The target is an R3H domain-containing protein from a Patescibacteria bacterium, possibly a single domain of it. The binding site is a largely helical surface, with hydrophobic side chains bordered by charged ones.

Target sequence: MDIHILTKEAETILTMMDIHVKDISVSTDPDLRITVLSIRISGTDQEIFTEQHNTLTRDFSLILKIILEKKHHYYKDVVVDINGDNQKLIDYTKEKAAIAVERVRFFDKPYEFGYLNAYERMLIHHYFKNIPELITESSGEGKDRRLTVKKKQS

Starting binder, a 65-residue minibinder: EKLTLEEAKKYSPLLSRFPMTAQKGVMKEPDKKIQKIRKERREEGLIQLAQKFKDNGIDPNEYIN

Modelled complex:
Amino acid sequence: MDIHILTKEAETILTMMDIHVKDISVSTDPDLRITVLSIRISGTDQEIFTEQHNTLTRDFSLILKIILEKKHHYYKDVVVDINGDNQKLIDYTKEKAAIAVERVRFFDKPYEFGYLNAYERMLIHHYFKNIPELITESSGEGKDRRLTVKKKQS
Amino acid sequence: EKLTLEEAKKYSPLLSRFPMTAQKGVMKEPDKKIQKIRKERREEGLIQLAQKFKDNGIDPNEYIN
Repeated sequence: MDIHILTKEAETILTMMDIHVKDISVSTDPDLRITVLSIRISGTDQEIFTEQHNTLTRDFSLILKIILEKKHHYYKDVVVDINGDNQKLIDYTKEKAAIAVERVRFFDKPYEFGYLNAYERMLIHHYFKNIPELITESSGEGKDRRLTVKKKQS
Repeated sequence: EKLTLEEAKKYSPLLSRFPMTAQKGVMKEPDKKIQKIRKERREEGLIQLAQKFKDNGIDPNEYIN
């Protein structure tokens, strides 16, 4: 998929929501090996994305994913970062995943994460894609949804 | 046929989480004419986005979790 399609669809959604975009760029996170969509916004719009514990960033990411899949047949995940505000969450999520790896390798038992929102679960799924001996599984619904990592048995 | 605002909110539950009705960022704008214009733009944008889902045959209930 052309990078310009990704940035164009993202800009279109934000414009429909009357959000003023200063810049959109695309890169690859070296640890997650996933596309990162870095968006710079300004003015009063920044608060919309930081309110309610980044819920709107999560919802934007899902809306973008659906359009990319249904309109462009692009099925790879994209991580969204708004004005750098999401970088701390990305780093913290990587730390949690690294701890889980150490625990599963040492104890040879499944490790269950505490509550994670869908954004955090997506990041962790990508972290474990680069570790072929381990797999991740989700179970439950809504607030009871949990992610478990364990050794692959076959 | 163009969706109404109420139909758009129901068609795409993801958009019901968008803070359009609260409009906190818009309410901090000191110019009340600009506040109103931006609220109207966001409501129209919600309708357009929901229409985009409908036109592409996207069922929003399949994606709520």

Every structure here, and every gain, loss or lack of effect, was estimated by computation rather than measured.

## Mutant 1

K28->S with L46->F was expected to hurt. Binder K28 had only grazed target E47, and serine made no lasting contact, while the new F46 just brushed target M17. Binder Q48 also lost its packing against target M16, so little was gained in exchange.

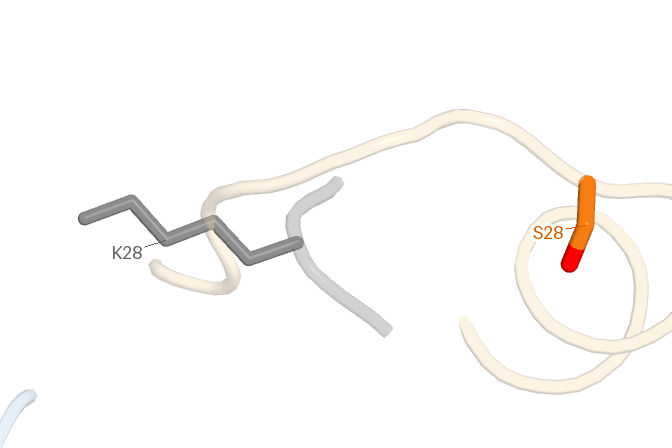
K28->S, with the old binder overlaid on the new pose, has the old side chain in gray and the new in orange; target residues, blue in close-ups, are too distant to appear. Here and below, any dashes link polar atoms that lie close in one sampled model; the text goes by what most predictions agree on, which may be fewer bonds.

## Mutant 2

With R42->E and Y63->R, predicted affinity decreased sharply, and the binder could not be placed reliably. Binder R42 had hydrogen-bonded to the backbone of target M17 and paired with target D45, which glutamate would probably repel. Binder Y63 had rested against target I66 and K70, where arginine could add a second repulsion.

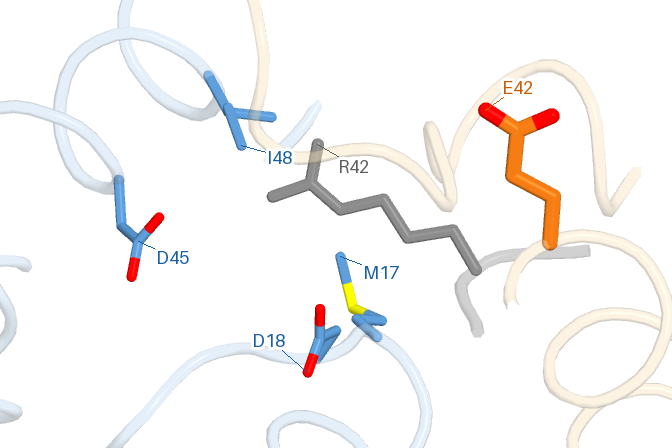
R42->E beside target M17, D18, D45 and I48.

## Mutant 3

F18->Y and Y63->I were predicted to destabilize the complex greatly. Binder F18 had lain against target M17 and L56, a greasy setting that may not accommodate a hydroxyl. Isoleucine at 63 also gave up the aromatic ring. With no dependable pose, neither change could be singled out.

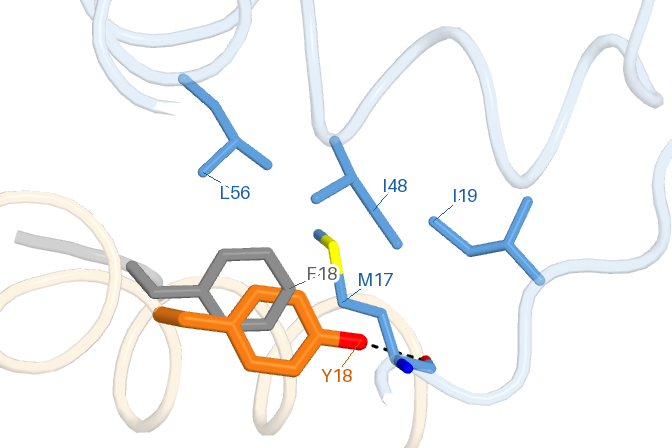
F18->Y among target M17, I19, I48 and L56.

## Mutant 4

R17->Y, R38->Q and R42->L together were expected to hurt badly. Binder R17 had formed a salt bridge with target D59, binder R38 with target D18 and D45, and binder R42 with target D45. The new pose was uncertain, but neutral side chains could not have kept these charge pairs.

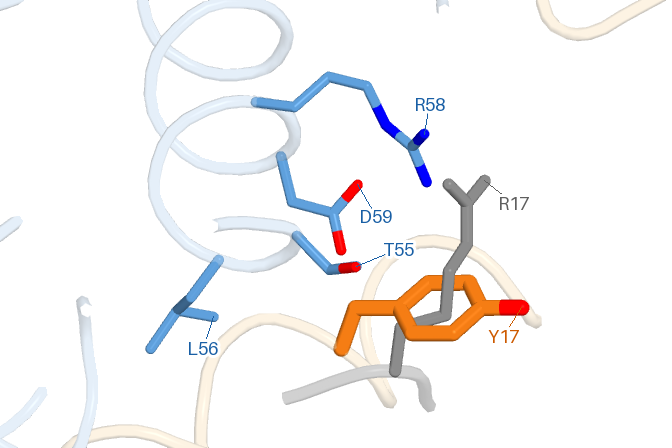
R17->Y, overlaid on the earlier pose, near target T55, L56, R58 and D59.

## Mutant 5

Combining F18->Y, G45->S and L49->Q decreased predicted affinity steeply and left the binding mode unresolved. Binder L49 had contacted target M16 and I63, and binder G45 had sat just within reach of target M16. All three changes brought polar groups toward hydrophobic surface, where shedding water is likely to be costly.

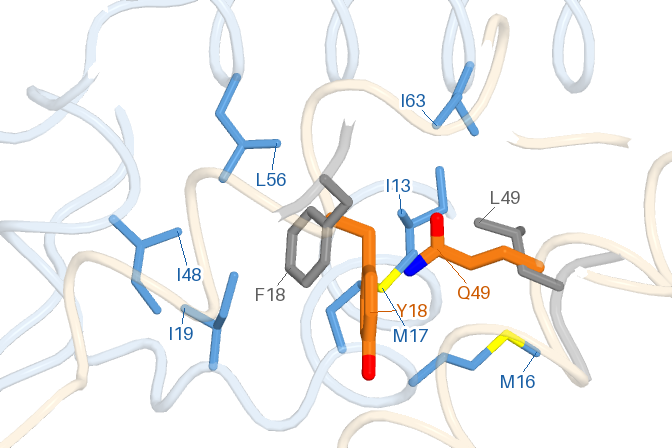
F18->Y and L49->Q, overlaid on the earlier pose, with target M16, M17, L56 and I63.

## Mutant 6

G25->M, G45->D and K52->Y were predicted to destabilize the complex. Binder G25 had made no regular contact, whereas binder K52 had paired with target E9 and leaned on target I67, close to the like charge of target K71. Aspartate at 45 may have been poorly suited to nearby target M16, though no trustworthy pose emerged to show this.

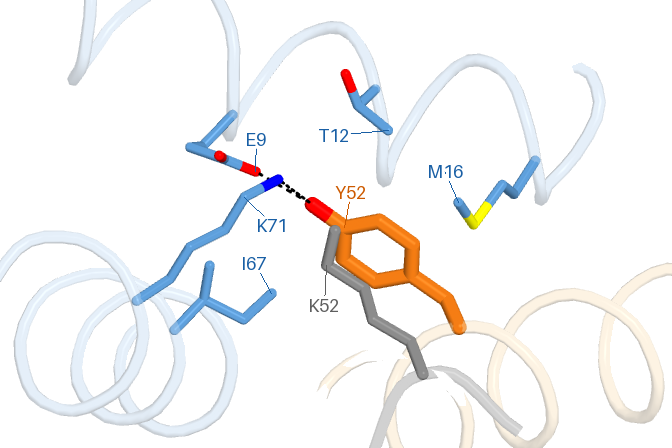
K52->Y with target E9, T12, M16, I67 and K71.

## Mutant 7

Predicted affinity fell a long way with R38->E, F53->L and Y63->Q. Binder F53 had covered target I63 and I67, and binder Y63 had covered target I66. The model settled on no clear pose, but glutamate at 38, facing target D18 and D45, was a plausible source of repulsion.

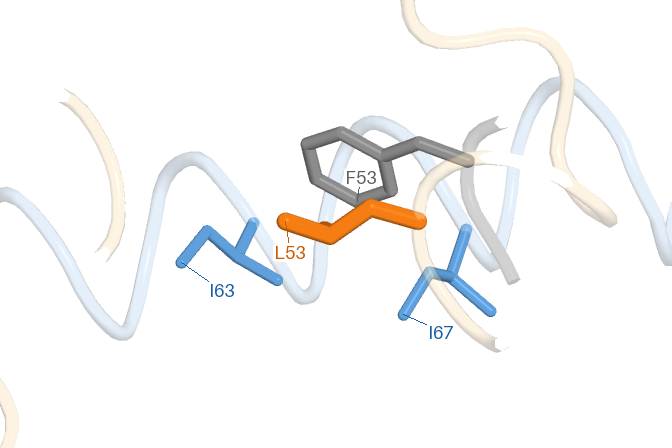
F53->L beside target I63 and I67.

## Mutant 8

The pair K24->Y and R41->V was expected to hurt. Binder K24 had only skimmed target E51, while binder R41 had lain along target D18 and formed a salt bridge with it. Valine is short and uncharged, so that loss may have mattered, although the new arrangement was too uncertain to read.

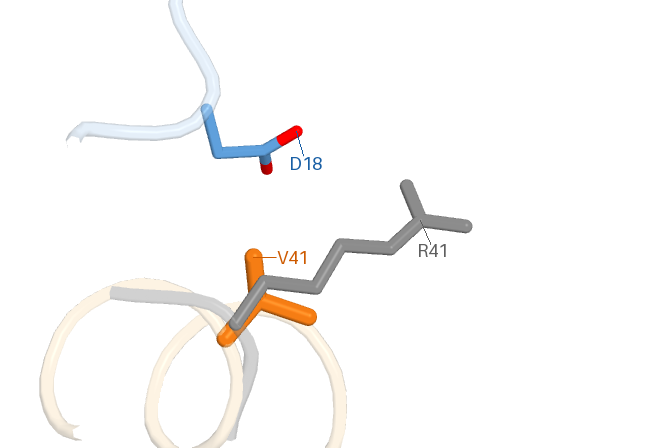
R41->V next to target D18.

## Mutant 9

A22->L, K52->Y and F53->L increased predicted affinity, and this mutant became the current lead. Binder A22 had made no consistent contact, but leucine reached target M17, I19 and L56. Binder Y52 traded the lysine's salt bridge for hydrogen bonds to target E9 and K71, with its ring against target M16 and I67. Binder L53 kept target I67 but let go of I63.

The gain probably reflected fuller hydrophobic packing and relief of the like-charge pairing with target K71, though no change was isolated. K52->Y and F53->L had each appeared in a poorer mutant, which shows how companion changes can obscure a residue's worth.

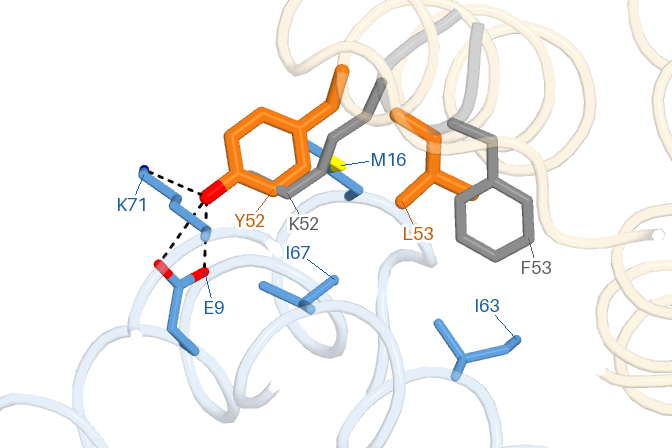
K52->Y and F53->L with target E9, M16, I63, I67 and K71.

## Mutant 10

Against the new lead, R17->H, T21->N and G25->L were predicted to destabilize the complex. Binder H17 made a hydrogen bond to target D59 in place of the salt bridge. Binder 21 moved from target L56 toward I48 and E51, and binder L25 reached target E47 and I48. Meanwhile binder F18 lost target D59, F60 and I63, so new contacts at the edge seem to have cost central ones.

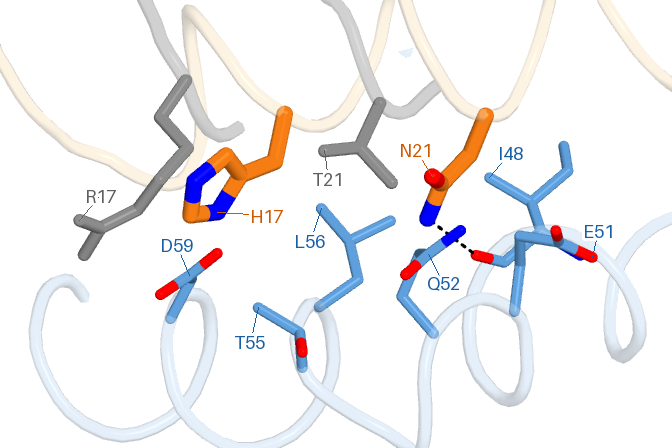
T21->N and R17->H near target I48, E51, L56 and D59.

## Mutant 11

L22->A, E29->L and Q48->E lowered predicted affinity. Alanine at 22 gave up target M17, I19 and L56 and only brushed target I48. Binder L29 settled against target T44, and binder 48 stayed on target M16, but binder R38 lost its hydrogen bond to target T44. The missing leucine at 22 was a likely contributor.

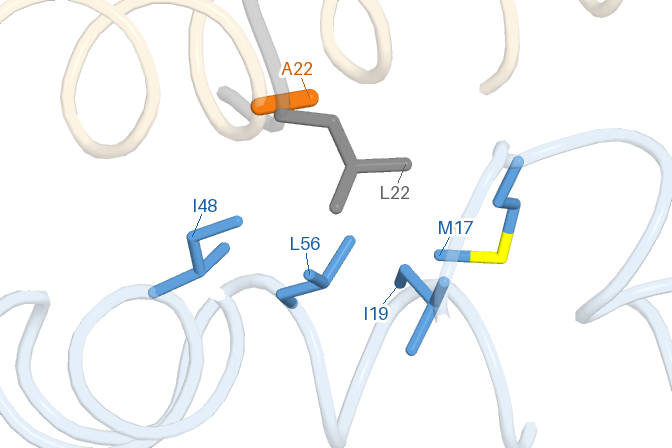
L22->A with target M17, I19, I48 and L56.

## Mutant 12

T21->N, L22->A and N61->D were expected to hurt. Binder 21 still touched target L56, and binder 61 stayed out of contact. Binder A22 met target I48 but lost the leucine's partners, while binder R38 and R42 lost hydrogen bonds to target T44 and the D18 backbone, respectively.

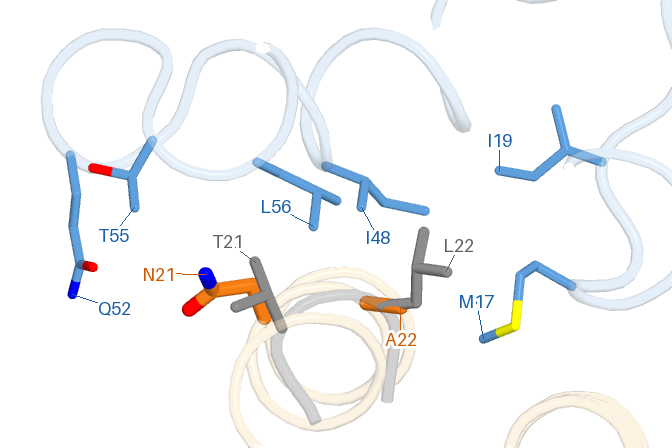
T21->N and L22->A near target M17, I19, I48 and L56.

## Mutant 13

A large decrease in predicted affinity followed F18->Y, R42->H and L49->K, and no credible pose was found. In the current lead, binder F18 was surrounded by target M17, L56, D59, F60 and I63. Lysine at 49 would bring charge to target M16 and I63, and histidine at 42 would probably lose the salt bridge to target D45.

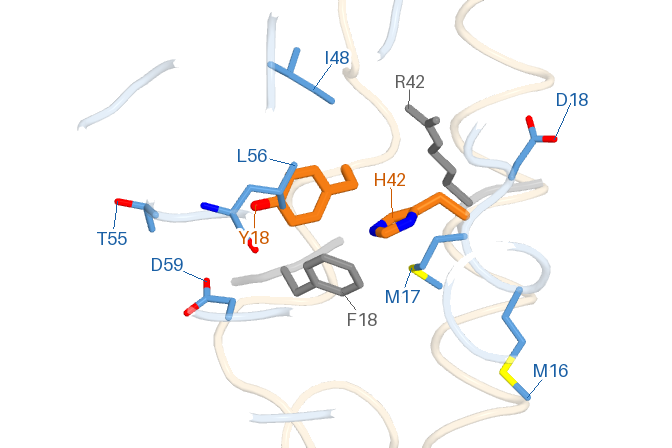
F18->Y and R42->H, overlaid on the earlier pose, with target M17, D18, L56 and D59.

## Mutant 14

M20->K with L22->A was predicted to destabilize the complex. Binder 20 had no persistent target contact before or after. Binder A22 again left the leucine's patch uncovered, and binder F18 slipped off target L56 and D59. This was the clearest suggestion that position 22 benefits from bulk, although an indirect effect of K20 remained possible.

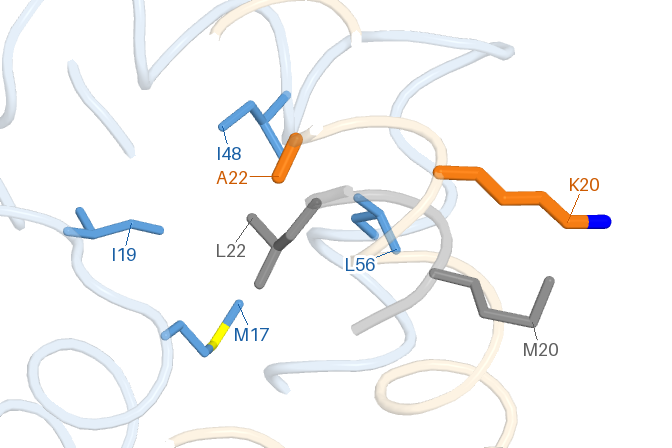
L22->A and M20->K, with target M17, I19, I48 and L56.

## Mutant 15

R17->H and G45->W were expected to hurt substantially. Binder H17 lost the salt bridge to target D59. Where glycine had only grazed target M16 and M17, tryptophan pressed against target M17 and I48. The binder shifted, and its L14 lost target D59, L62 and I63, suggesting that the large ring could not fit in the original pose.

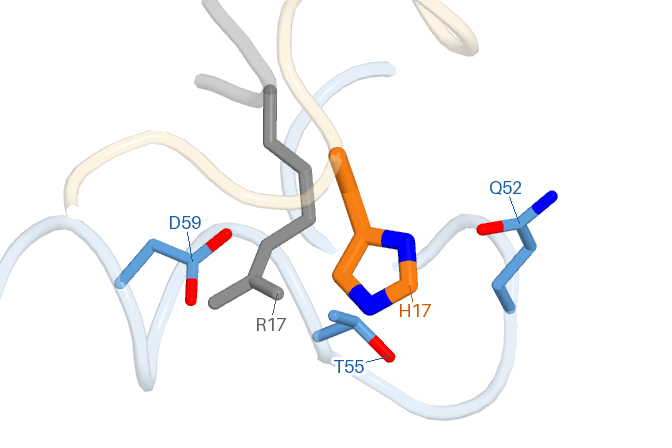
R17->H near target Q52, T55 and D59.

## Mutant 16

R38->W, R42->K and Y63->L were predicted to destabilize the complex severely. The binder moved, and neither its W38 nor its K42 kept hold of the target, abandoning the network around target M17, D18, T44 and D45. Binder L63 only skimmed target L62 and I66. Lysine retained the charge at 42, so arginine's reach and hydrogen bonding may matter too, though the other changes clouded that inference.

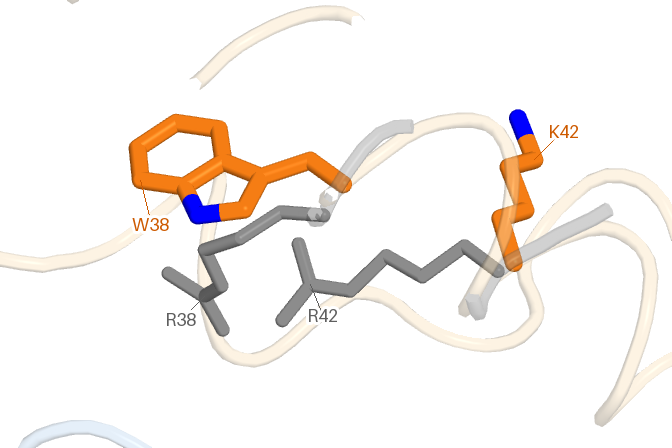
R38->W and R42->K, with the old binder overlaid on the new pose and no target residue near enough to draw.

## Mutant 17

L5->F and S16->L were expected to help, and this mutant became the current lead. Neither binder position held a contact with the target before or after. Elsewhere, binder L15 gained target L62 and I66, and binder E29 hydrogen-bonded to target T44, while binder L14 and F18 lost some packing. The contacts did not readily explain the gain; an effect on the binder's own fold was possible.

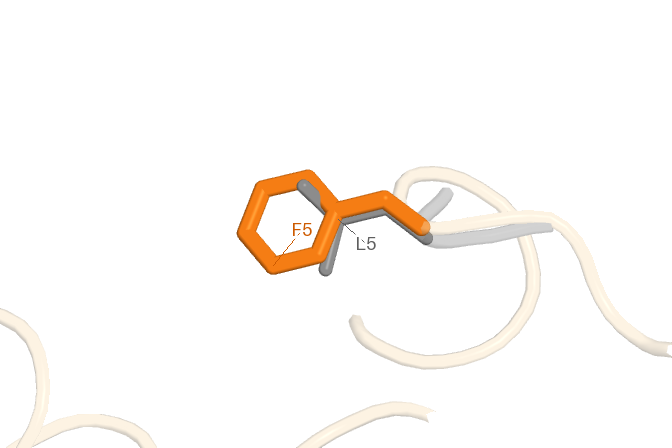
L5->F, with no target residue close enough to draw.

## What the target wants

Mutant 17 was the best design overall, with a confidently modelled interface and a predicted affinity far above the start. It carried A22->L, K52->Y, F53->L, L5->F and S16->L.

Final binder: EKLTFEEAKKYSPLLLRFPMTLQKGVMKEPDKKIQKIRKERREEGLIQLAQYLKDNGIDPNEYIN

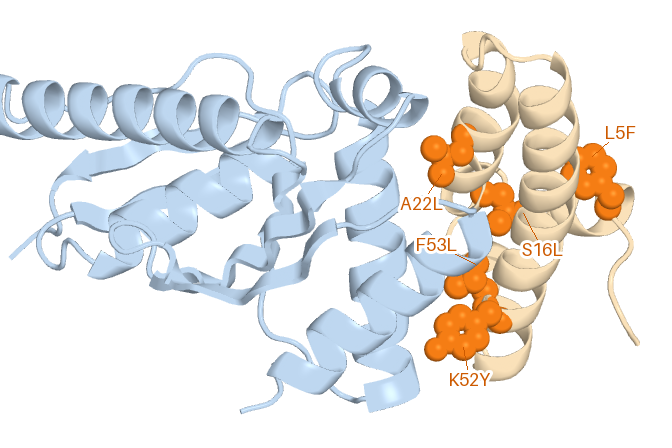
The final complex, with the target in pale blue, the binder in pale orange and side chains that differ from the start as orange spheres.

Changes always came in groups, so preferences at single positions are inferences. The predictions favor a hydrophobic center, with binder F18 against target F49, L56, F60 and I63, binder L22 against target M17, I19, I48 and L56, and binder L49 against target I13, M16 and I63. Binder L14, L15, L53, I58 and Y63 extend that cover along target L62, I66 and I67. Tyrosine appears to suit binder 52, where it can both pack and hydrogen-bond to target E9 and K71.

At the acidic rim, the predictions favor arginines: binder R38, R41 and R42 around target D18 and D45, and binder R17 at target D59. They argue against replacing those arginines or binder Y63, adding polar groups at binder 18 or 49, shrinking binder L22, or putting a side chain in place of binder G45.